The target is a bacterial YCII-related domain-containing protein.

Target sequence: MSDVTHYLYKIQPSRPEMLTHGPTPKEAEIVSQHFAYLKQLTEQGVVILAGRTLNTDESSFGIVILQADSETTARQVMNHDPAVKHEVMHAELFPYRIALMAQNDGP

Starting nanobody, numbered sequentially along the chain: QVQLQESGGGLVQAGGSLRLSCVASGRISSDNRSVWFRQAPGKERKFVAAILDGDTNYAESVKGRFTISRDNAKNTVHLQMNSLKPEDTAVYYCHSFDIISFVTYWGKGTQVTVSS

In silico complex, binder last:
């Protein structure tokens, strides 16, 4: 049980109108920092995958799948996400197992 | 680099109609939501209408009078404004944002003036 090496956090806007009406200037600035944060972590190999659903109603969500050697470390990664830190989005952390992943079959 | 250009503004009598257009000059992904905002003199910019993949949302003050639509072939978004009132007087701005990255674009605005 102590061999968990992946975590997922589910992330959603705190204000649903950010998706339906557009971000406020403050929200846009913070979400830009959030995207840069995830891009940097992906380049470092800490984040394996980041994405979101394309619907804009209240059921919309994003996910971040990351590698960490403990839940404490994973939670720090989640809580330092600028969108979470500044409460533009809220997030929930889960231990995660990658069961299947596509291989080099594309383009 | 995307640039947005509004057109169709002008002076119109109360009860009249105008049709605004917003043409994008660059590639816009299918993930972009198109929005109209308006700004009356001395006021903050306010939401009017938005569209993504046929899903539309309207400010309460314009429901039933304004219709937003998108022509993907012409890379153009329209705002049909009917039953215009003096309180609709404002600069109307076209806005587009990527719902994945939230990269945003704004047009320069087009003036709509509704006289009594």
């Amino acid at each position: 049980m102590s061999d968990v090496t992946h975590y997922l956090y589910k992330i959603q806007p705190s204000r649903p109108e950010m998706l339906t009406h557009g971000p406020t200037p403050k929200e846009a600035e913070i979400v830009s920092q959030h995207f840069a944060y995830l891009k940097q972590l992906t380049e470092q190999g800490v984040v394996i995958l980041a994405g979101r659903t394309l619907n804009t109603d209240e059921s919309s969500f994003g996910i971040v799948i990351l590698q960490a050697d403990s839940e404490t470390t994973a939670r720090q990664v989640m809580n330092h996400d600028p969108a979470v830190k500044h409460e533009v989005m809220h997030a929930e952390l889960f231990p995660y197992r990658i069961a299947l992943m596509a291989q080099n079959d594309g383009p | 680099q995307v640039q947005l250009q509004e057109s169709g503004g002008g002076l119109v009598q109360a009860g009249g109609s105008l049709r605004l257009s917003c043409v994008a000059s660059g590639r816009i992904s299918s993930d972009n939501r198109s929005v109209w905002f308006r700004q009356a003199p001395g006021k903050e910019r306010k939401f009017v209408a938005a569209i993504l993949d046929g899903d539309t949302n309207y400010a309460e003050s314009v429901k039933g009078r304004f219709t937003i639509s998108r022509d993907n072939a012409k890379n153009t978004v329209h705002l049909q404004m009917n039953s215009l009132k003096p309180e609709d007087t404002a600069v109307y701005y076209c806005h587009s944002f990527d719902i994945i990255s939230f990269v945003t674009y704004w047009g320069k605005g087009t003036q709509v003036t509704v006289s009594s």

Every structure and binding outcome here is computed, not measured.

Q: The starting nanobody has no reliable placement, so its Val35 (CDR1) and Ser101 (CDR3) have no known partners. If it acquires V35T/S101P, which way does predicted binding move?

A: Downward, most likely. The variant's placement is also uncertain, so contacts offer no explanation. The starting design remains the baseline.

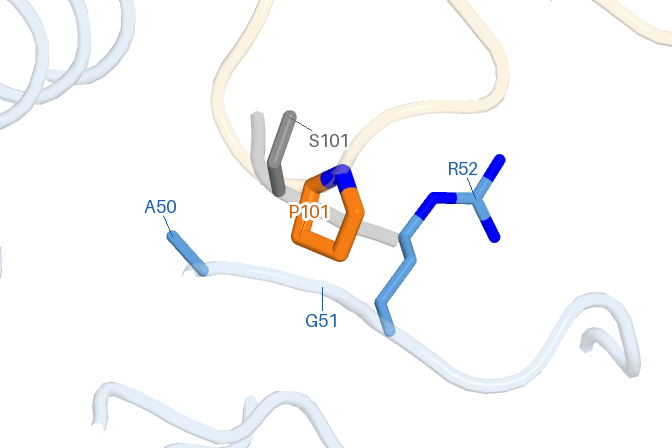
S101P near target Ala50, Gly51 and Arg52, with the old binder overlaid on the new pose, old side chain gray, new orange and target residues blue. The close-ups each come from a single predicted structure, whose polar contacts are dashed; the text follows the consensus of the predictions, so the two can differ.

Q: How does I100Y, at a CDR3 isoleucine with no established contacts, affect the computed favourability of binding?

A: It goes down. The larger aromatic ring brings no dependable pose, leaving the cause unclear.

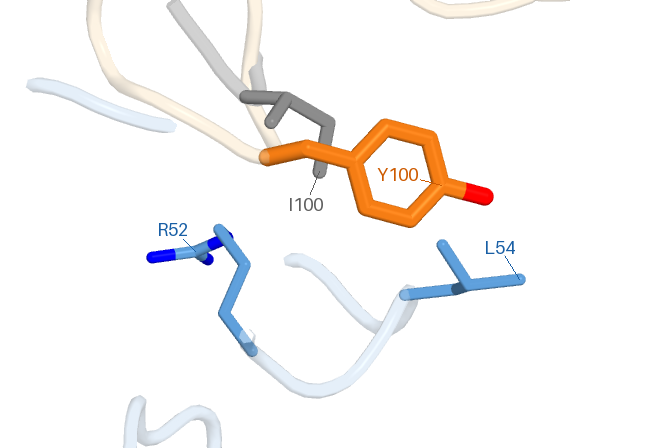
I100Y beside target Arg52 and Leu54.

Q: Is R33G, removing a CDR1 side chain whose partners are unknown, expected to enhance or reduce affinity?

A: It is expected to reduce it. Glycine gives up arginine's charge and reach, but without a trustworthy pose no particular contact can be blamed.

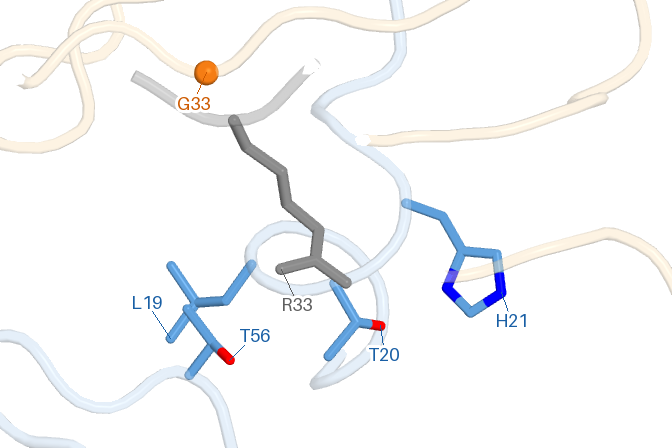
R33G near target Leu19, Thr20, His21 and Thr56.

Q: Binder Asn57 (CDR2) and Ser101 likewise lack defined partners. Is N57H/S101T tolerated without loss of predicted affinity?

A: Yes, and predicted affinity even improves, making this the baseline. A credible pose emerges, with His57 against target Thr20 and His21, and Thr101 against target Phe35. The new ring and methyl group may both add packing surface, though their contributions cannot be separated.

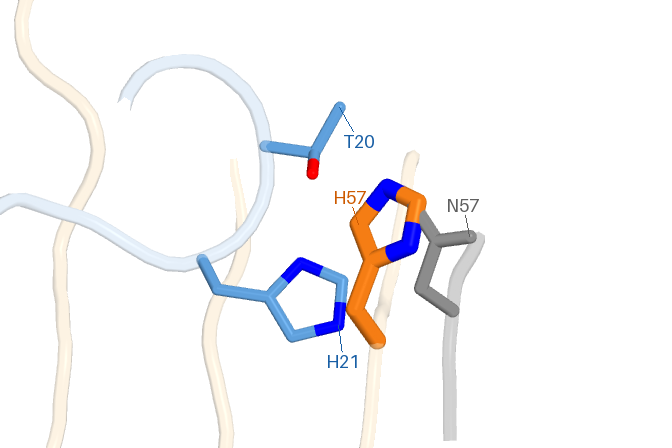
N57H beside target Thr20 and His21.

Q: Binder Ile100 rests on target Arg52 and Leu54. With I100V, where does modelled binding go?

A: Upward, most likely, and the swap is kept. Val100 retains only Arg52, while binder Thr104 and Trp106 lose target Ala28 and Pro25. These losses do not explain the gain. Since tyrosine fared worse earlier, the position may prefer a compact side chain.

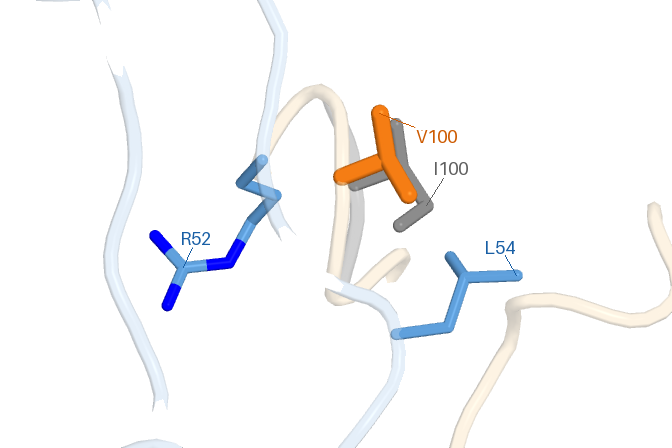
I100V with target Arg52 and Leu54.

Q: In CDR3, Phe97 lies against target Met18, Leu19 and Pro23, and Thr101 against Phe35. What does F97L/T101D do to the predicted favourability of binding?

A: It drops sharply, and the pose becomes unreliable. Losing an aromatic ring from a nonpolar patch could be responsible, as could placing a charge beside Phe35.

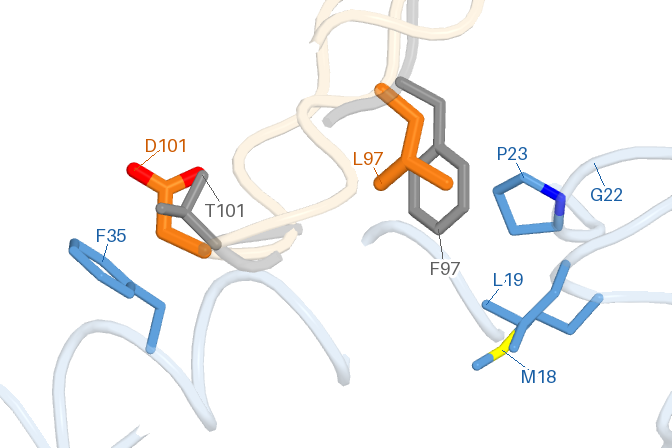
F97L/T101D with target Met18, Leu19, Pro23 and Phe35.

Q: Binder Arg33 hydrogen-bonds to target Thr56 and the backbone of Leu19 and Thr20, and also leans on Thr20. Is R33K expected to strengthen or weaken binding?

A: The prediction is weaker binding. Lys33 keeps only the backbone bonds. Binder Phe97 and Phe102 also lose target Met18, and Val100 loses Arg52. With glycine unfavourable too, arginine's broad, multi-donor tip probably matters beyond its charge.

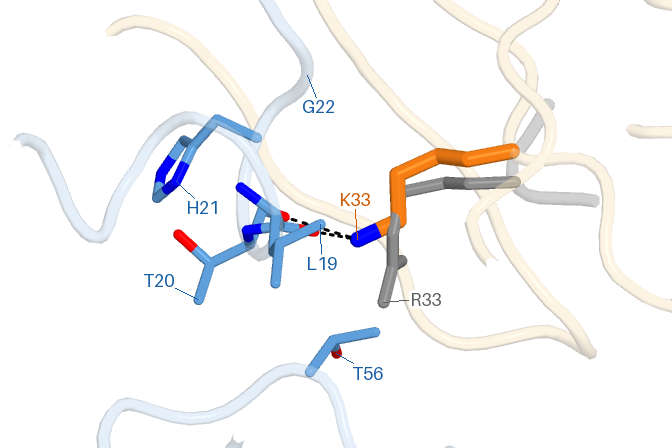
R33K with target Leu19, Thr20 and Thr56.

Q: In CDR3, Ile99's backbone hydrogen-bonds to target Arg52, while Phe102 nestles among target Met18, Val31, His34, Arg52 and Met89. Does predicted affinity survive I99L/F102W intact?

A: No, it falls. Leu99 keeps the bond and reaches target Leu19, and Trp102 adds Leu19 and Phe35. However, binder Phe97 loses Met18 and Leu19, and Val100 loses Arg52. The new side chains may gain their contacts by displacing neighbours.

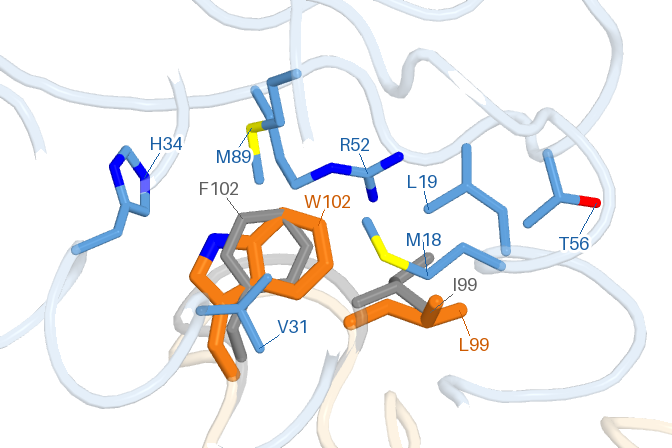
I99L/F102W with target Met18, Leu19, Val31, His34, Arg52 and Met89.

Q: Binder Asp31 (CDR1) grazes target Leu54, and Ile99 has its backbone bond to Arg52. If the baseline takes D31Y/I99L, how does computed binding shift?

A: Steeply downward. Tyr31 settles on Leu54, and Leu99 adds Leu19 while keeping its bond. Binder Arg45 and Trp106 gain target Pro25, and Thr104 gains Ala28, but Val100 loses Arg52 and Phe102 loses Met18. Those central contacts may outweigh the additions.

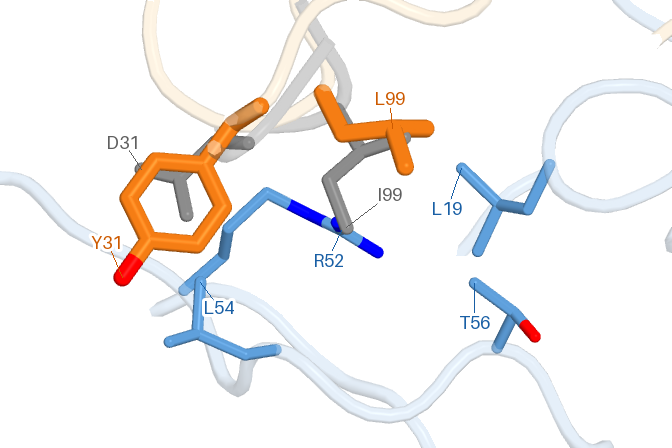
D31Y/I99L with target Leu19, Arg52 and Leu54.

Q: Binder His57 touches target Thr20 and His21, and Phe97 covers Met18, Leu19 and Pro23. How is modelled binding affected by H57Y/F97Y?

A: It becomes much less favourable, with no convincing placement. A hydroxyl at 97 may suit the nonpolar patch poorly, or tyrosine may be too long at 57.

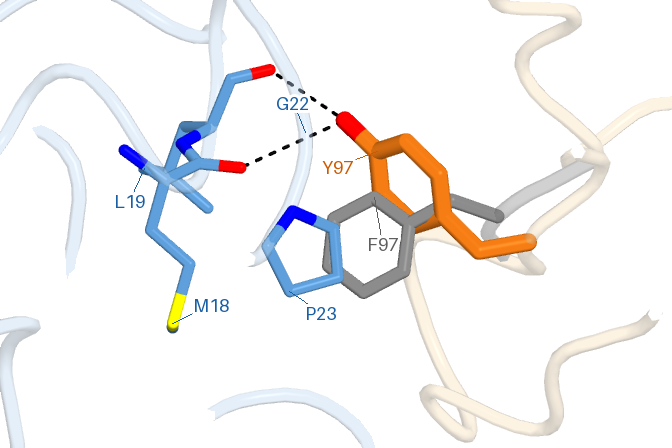
F97Y with target Met18, Leu19 and Pro23.

Q: Binder Ala50 (CDR2) brushes target Thr20 and His21, and Thr101 meets Phe35. Should A50V/T101S raise or lower predicted affinity?

A: It is expected to lower it greatly, and the pose turns uncertain. Valine may crowd a tight spot, while serine removes a methyl group that could pack against Phe35. Either might account for the drop.

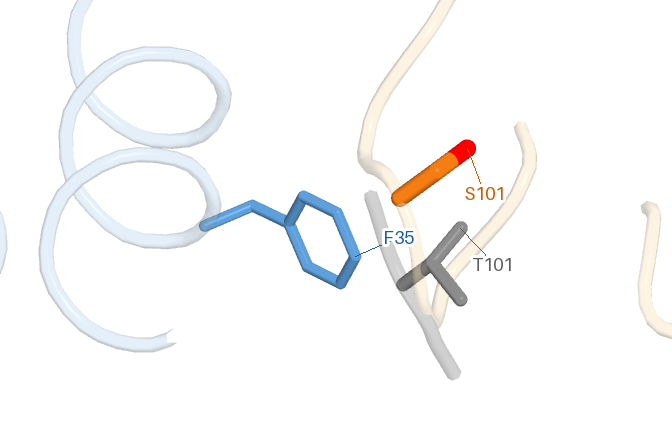
T101S beside target Phe35.

Q: Binder Phe102 contacts target Met18, Val31, His34, Arg52 and Met89. Is F102L tolerated at no predicted cost?

A: No, predicted affinity is lost. Leu102 reaches only Val31 and Met89, although binder Arg45 gains target Pro25. Leucine is hydrophobic but apparently too small to fill the pocket as the ring does.

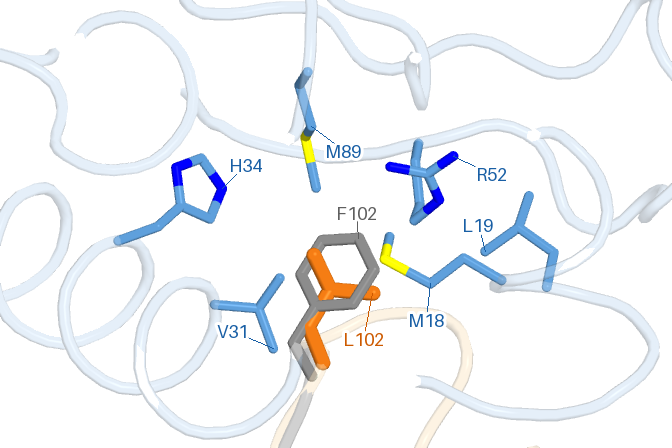
F102L among target Met18, Val31, His34, Arg52 and Met89.

Q: Binder Asp55 (CDR2) lightly touches target Thr56, and Ile99 bonds to Arg52 through its backbone. Which direction does predicted binding take with D55T/I99V?

A: Far downward. Thr55 finds no lasting partner. Val99 preserves the bond, but binder Phe97 loses target Met18 and Leu19. The shorter valine may support the loop less well, or the aspartate may matter more than its faint contact suggests.

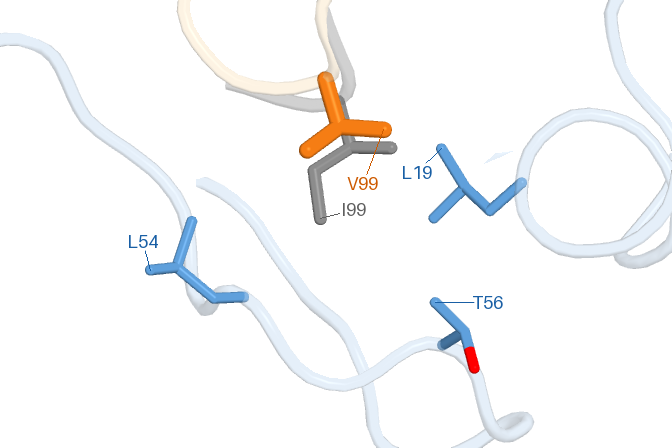
I99V near target Leu19, Leu54 and Thr56.

Q: From those same contacts with target Thr56 and Arg52, how does D55A/I99E affect computed favourability?

A: It goes down substantially, and the binder can no longer be placed reliably. Glutamate may be unwelcome near the target's leucines, though this round also removes Asp55.

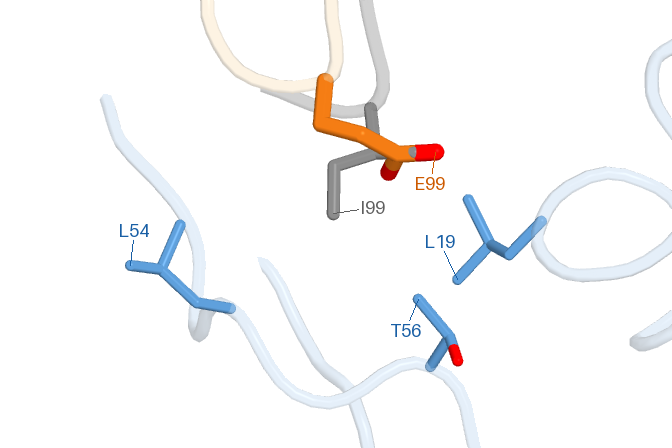
I99E, overlaid on the earlier design's pose, near target Leu19, Leu54 and Thr56.

Q: Binder Ser34 (CDR1) has no consistent target contact, and Thr104 (CDR3) only skims target Pro23. Is S34M/T104N expected to be affinity-enhancing or affinity-reducing?

A: It is expected to be strongly enhancing, and becomes the baseline. Asn104 sits against target Ala28 and hydrogen-bonds to its backbone and to Ser32. Binder Arg45, Ala50 and Phe102 gain target Pro25, His21 and Leu19, respectively. The amide plausibly anchors CDR3 to this helix. Met34 still has no steady partner but could help from within the nanobody.

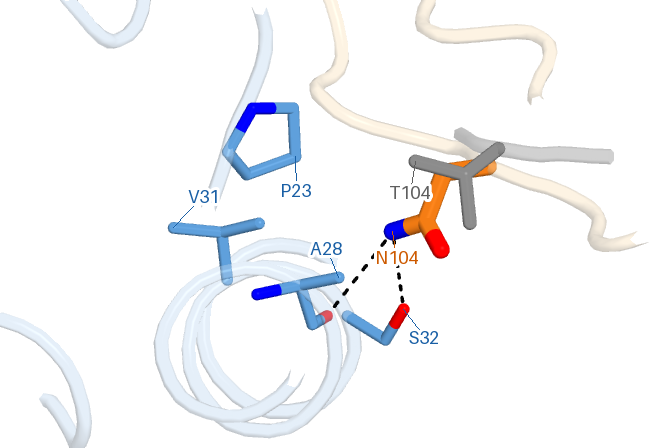
T104N with target Pro23, Ala28 and Ser32.

Q: Binder Ile99 still bonds to target Arg52, and Phe102 now touches Met18, Leu19, Val31, His34, Arg52 and Met89. Is I99L/F102A tolerated without loss of modelled affinity?

A: No, the predicted loss is large. Leu99 touches Leu19 but drops the Arg52 bond. Ala102 keeps only Val31 and adds a backbone bond to target Ser32. Binder Phe97 trades Met18 for Val31, Val100 loses Arg52, and Val103 loses Phe35. Emptying the pocket probably unsettles the loop, though Leu99 may contribute.

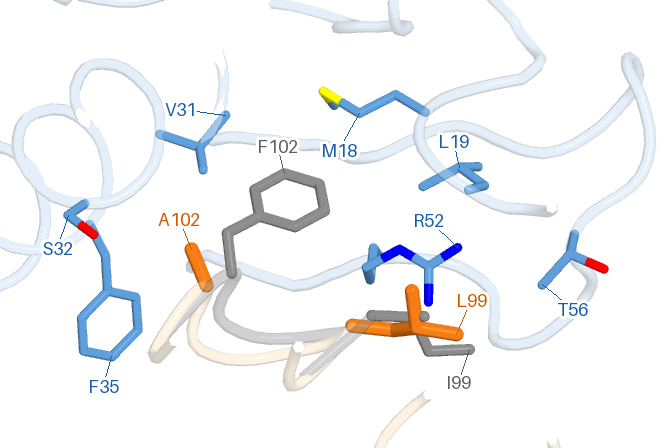
I99L/F102A with target Met18, Leu19, Val31, Ser32 and Arg52.

Q: Binder Phe97 rests on target Met18 and Pro23, and Asn104 bonds to Ala28 and Ser32. If the baseline acquires F97T/N104R, where does predicted binding head?

A: Sharply downward, with no dependable pose. Threonine lacks the ring's packing surface, and arginine may be too long to reproduce asparagine's bonds. Their effects cannot be told apart.

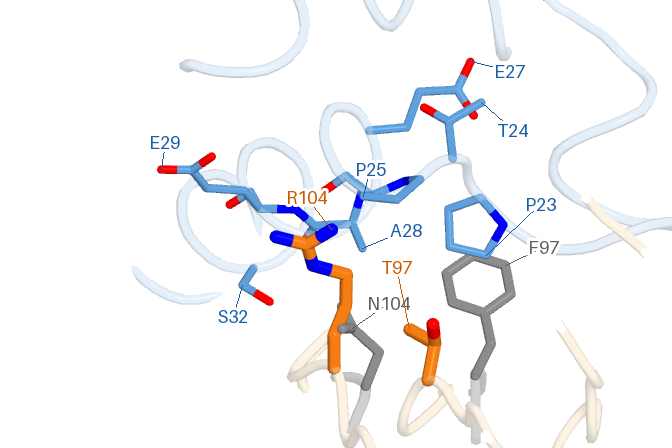
F97T/N104R, overlaid on the earlier design's pose, near target Pro23, Ala28 and Ser32.

The best design carries S34M/N57H/I100V/S101T/T104N. It has a confidently modelled interface and is predicted to bind far better than the start.

Final sequence: QVQLQESGGGLVQAGGSLRLSCVASGRISSDNRMVWFRQAPGKERKFVAAILDGDTHYAESVKGRFTISRDNAKNTVHLQMNSLKPEDTAVYYCHSFDIVTFVNYWGKGTQVTVSS

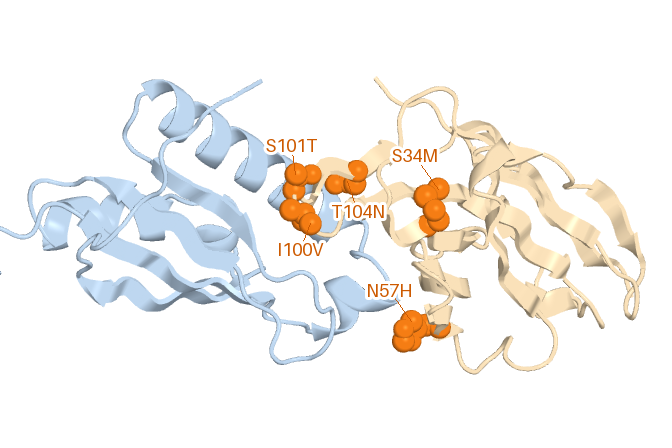
The final complex, with the target pale blue, the binder pale orange and side chains that differ from the start as orange spheres.

The predictions favour an interface led by CDR3. Binder Phe102 fills the pocket around target Met18, Val31, His34 and Met89, and Phe97 covers Met18 and Pro23. Ile99's backbone and a compact Val100 meet target Arg52, Thr101 and Val103 meet Phe35, and Asn104, introduced together with Met34, supplies a short amide for Ala28 and Ser32.

Along target Leu19 to His21, the models favour Arg33 for backbone hydrogen bonds, with His57, Phe47 and a small Ala50 providing packing. Binder His95 touches target Pro23, and framework Arg45 and Trp106 flank Pro25.

The clearest predicted changes to avoid are replacing Arg33, shrinking Phe102 and putting tyrosine at 100. Every round that alters Phe97, Ile99, Asp55 or Thr101 also fares worse, though always with a second swap present. Added contacts are no guarantee of better predicted binding, especially when central ones are lost.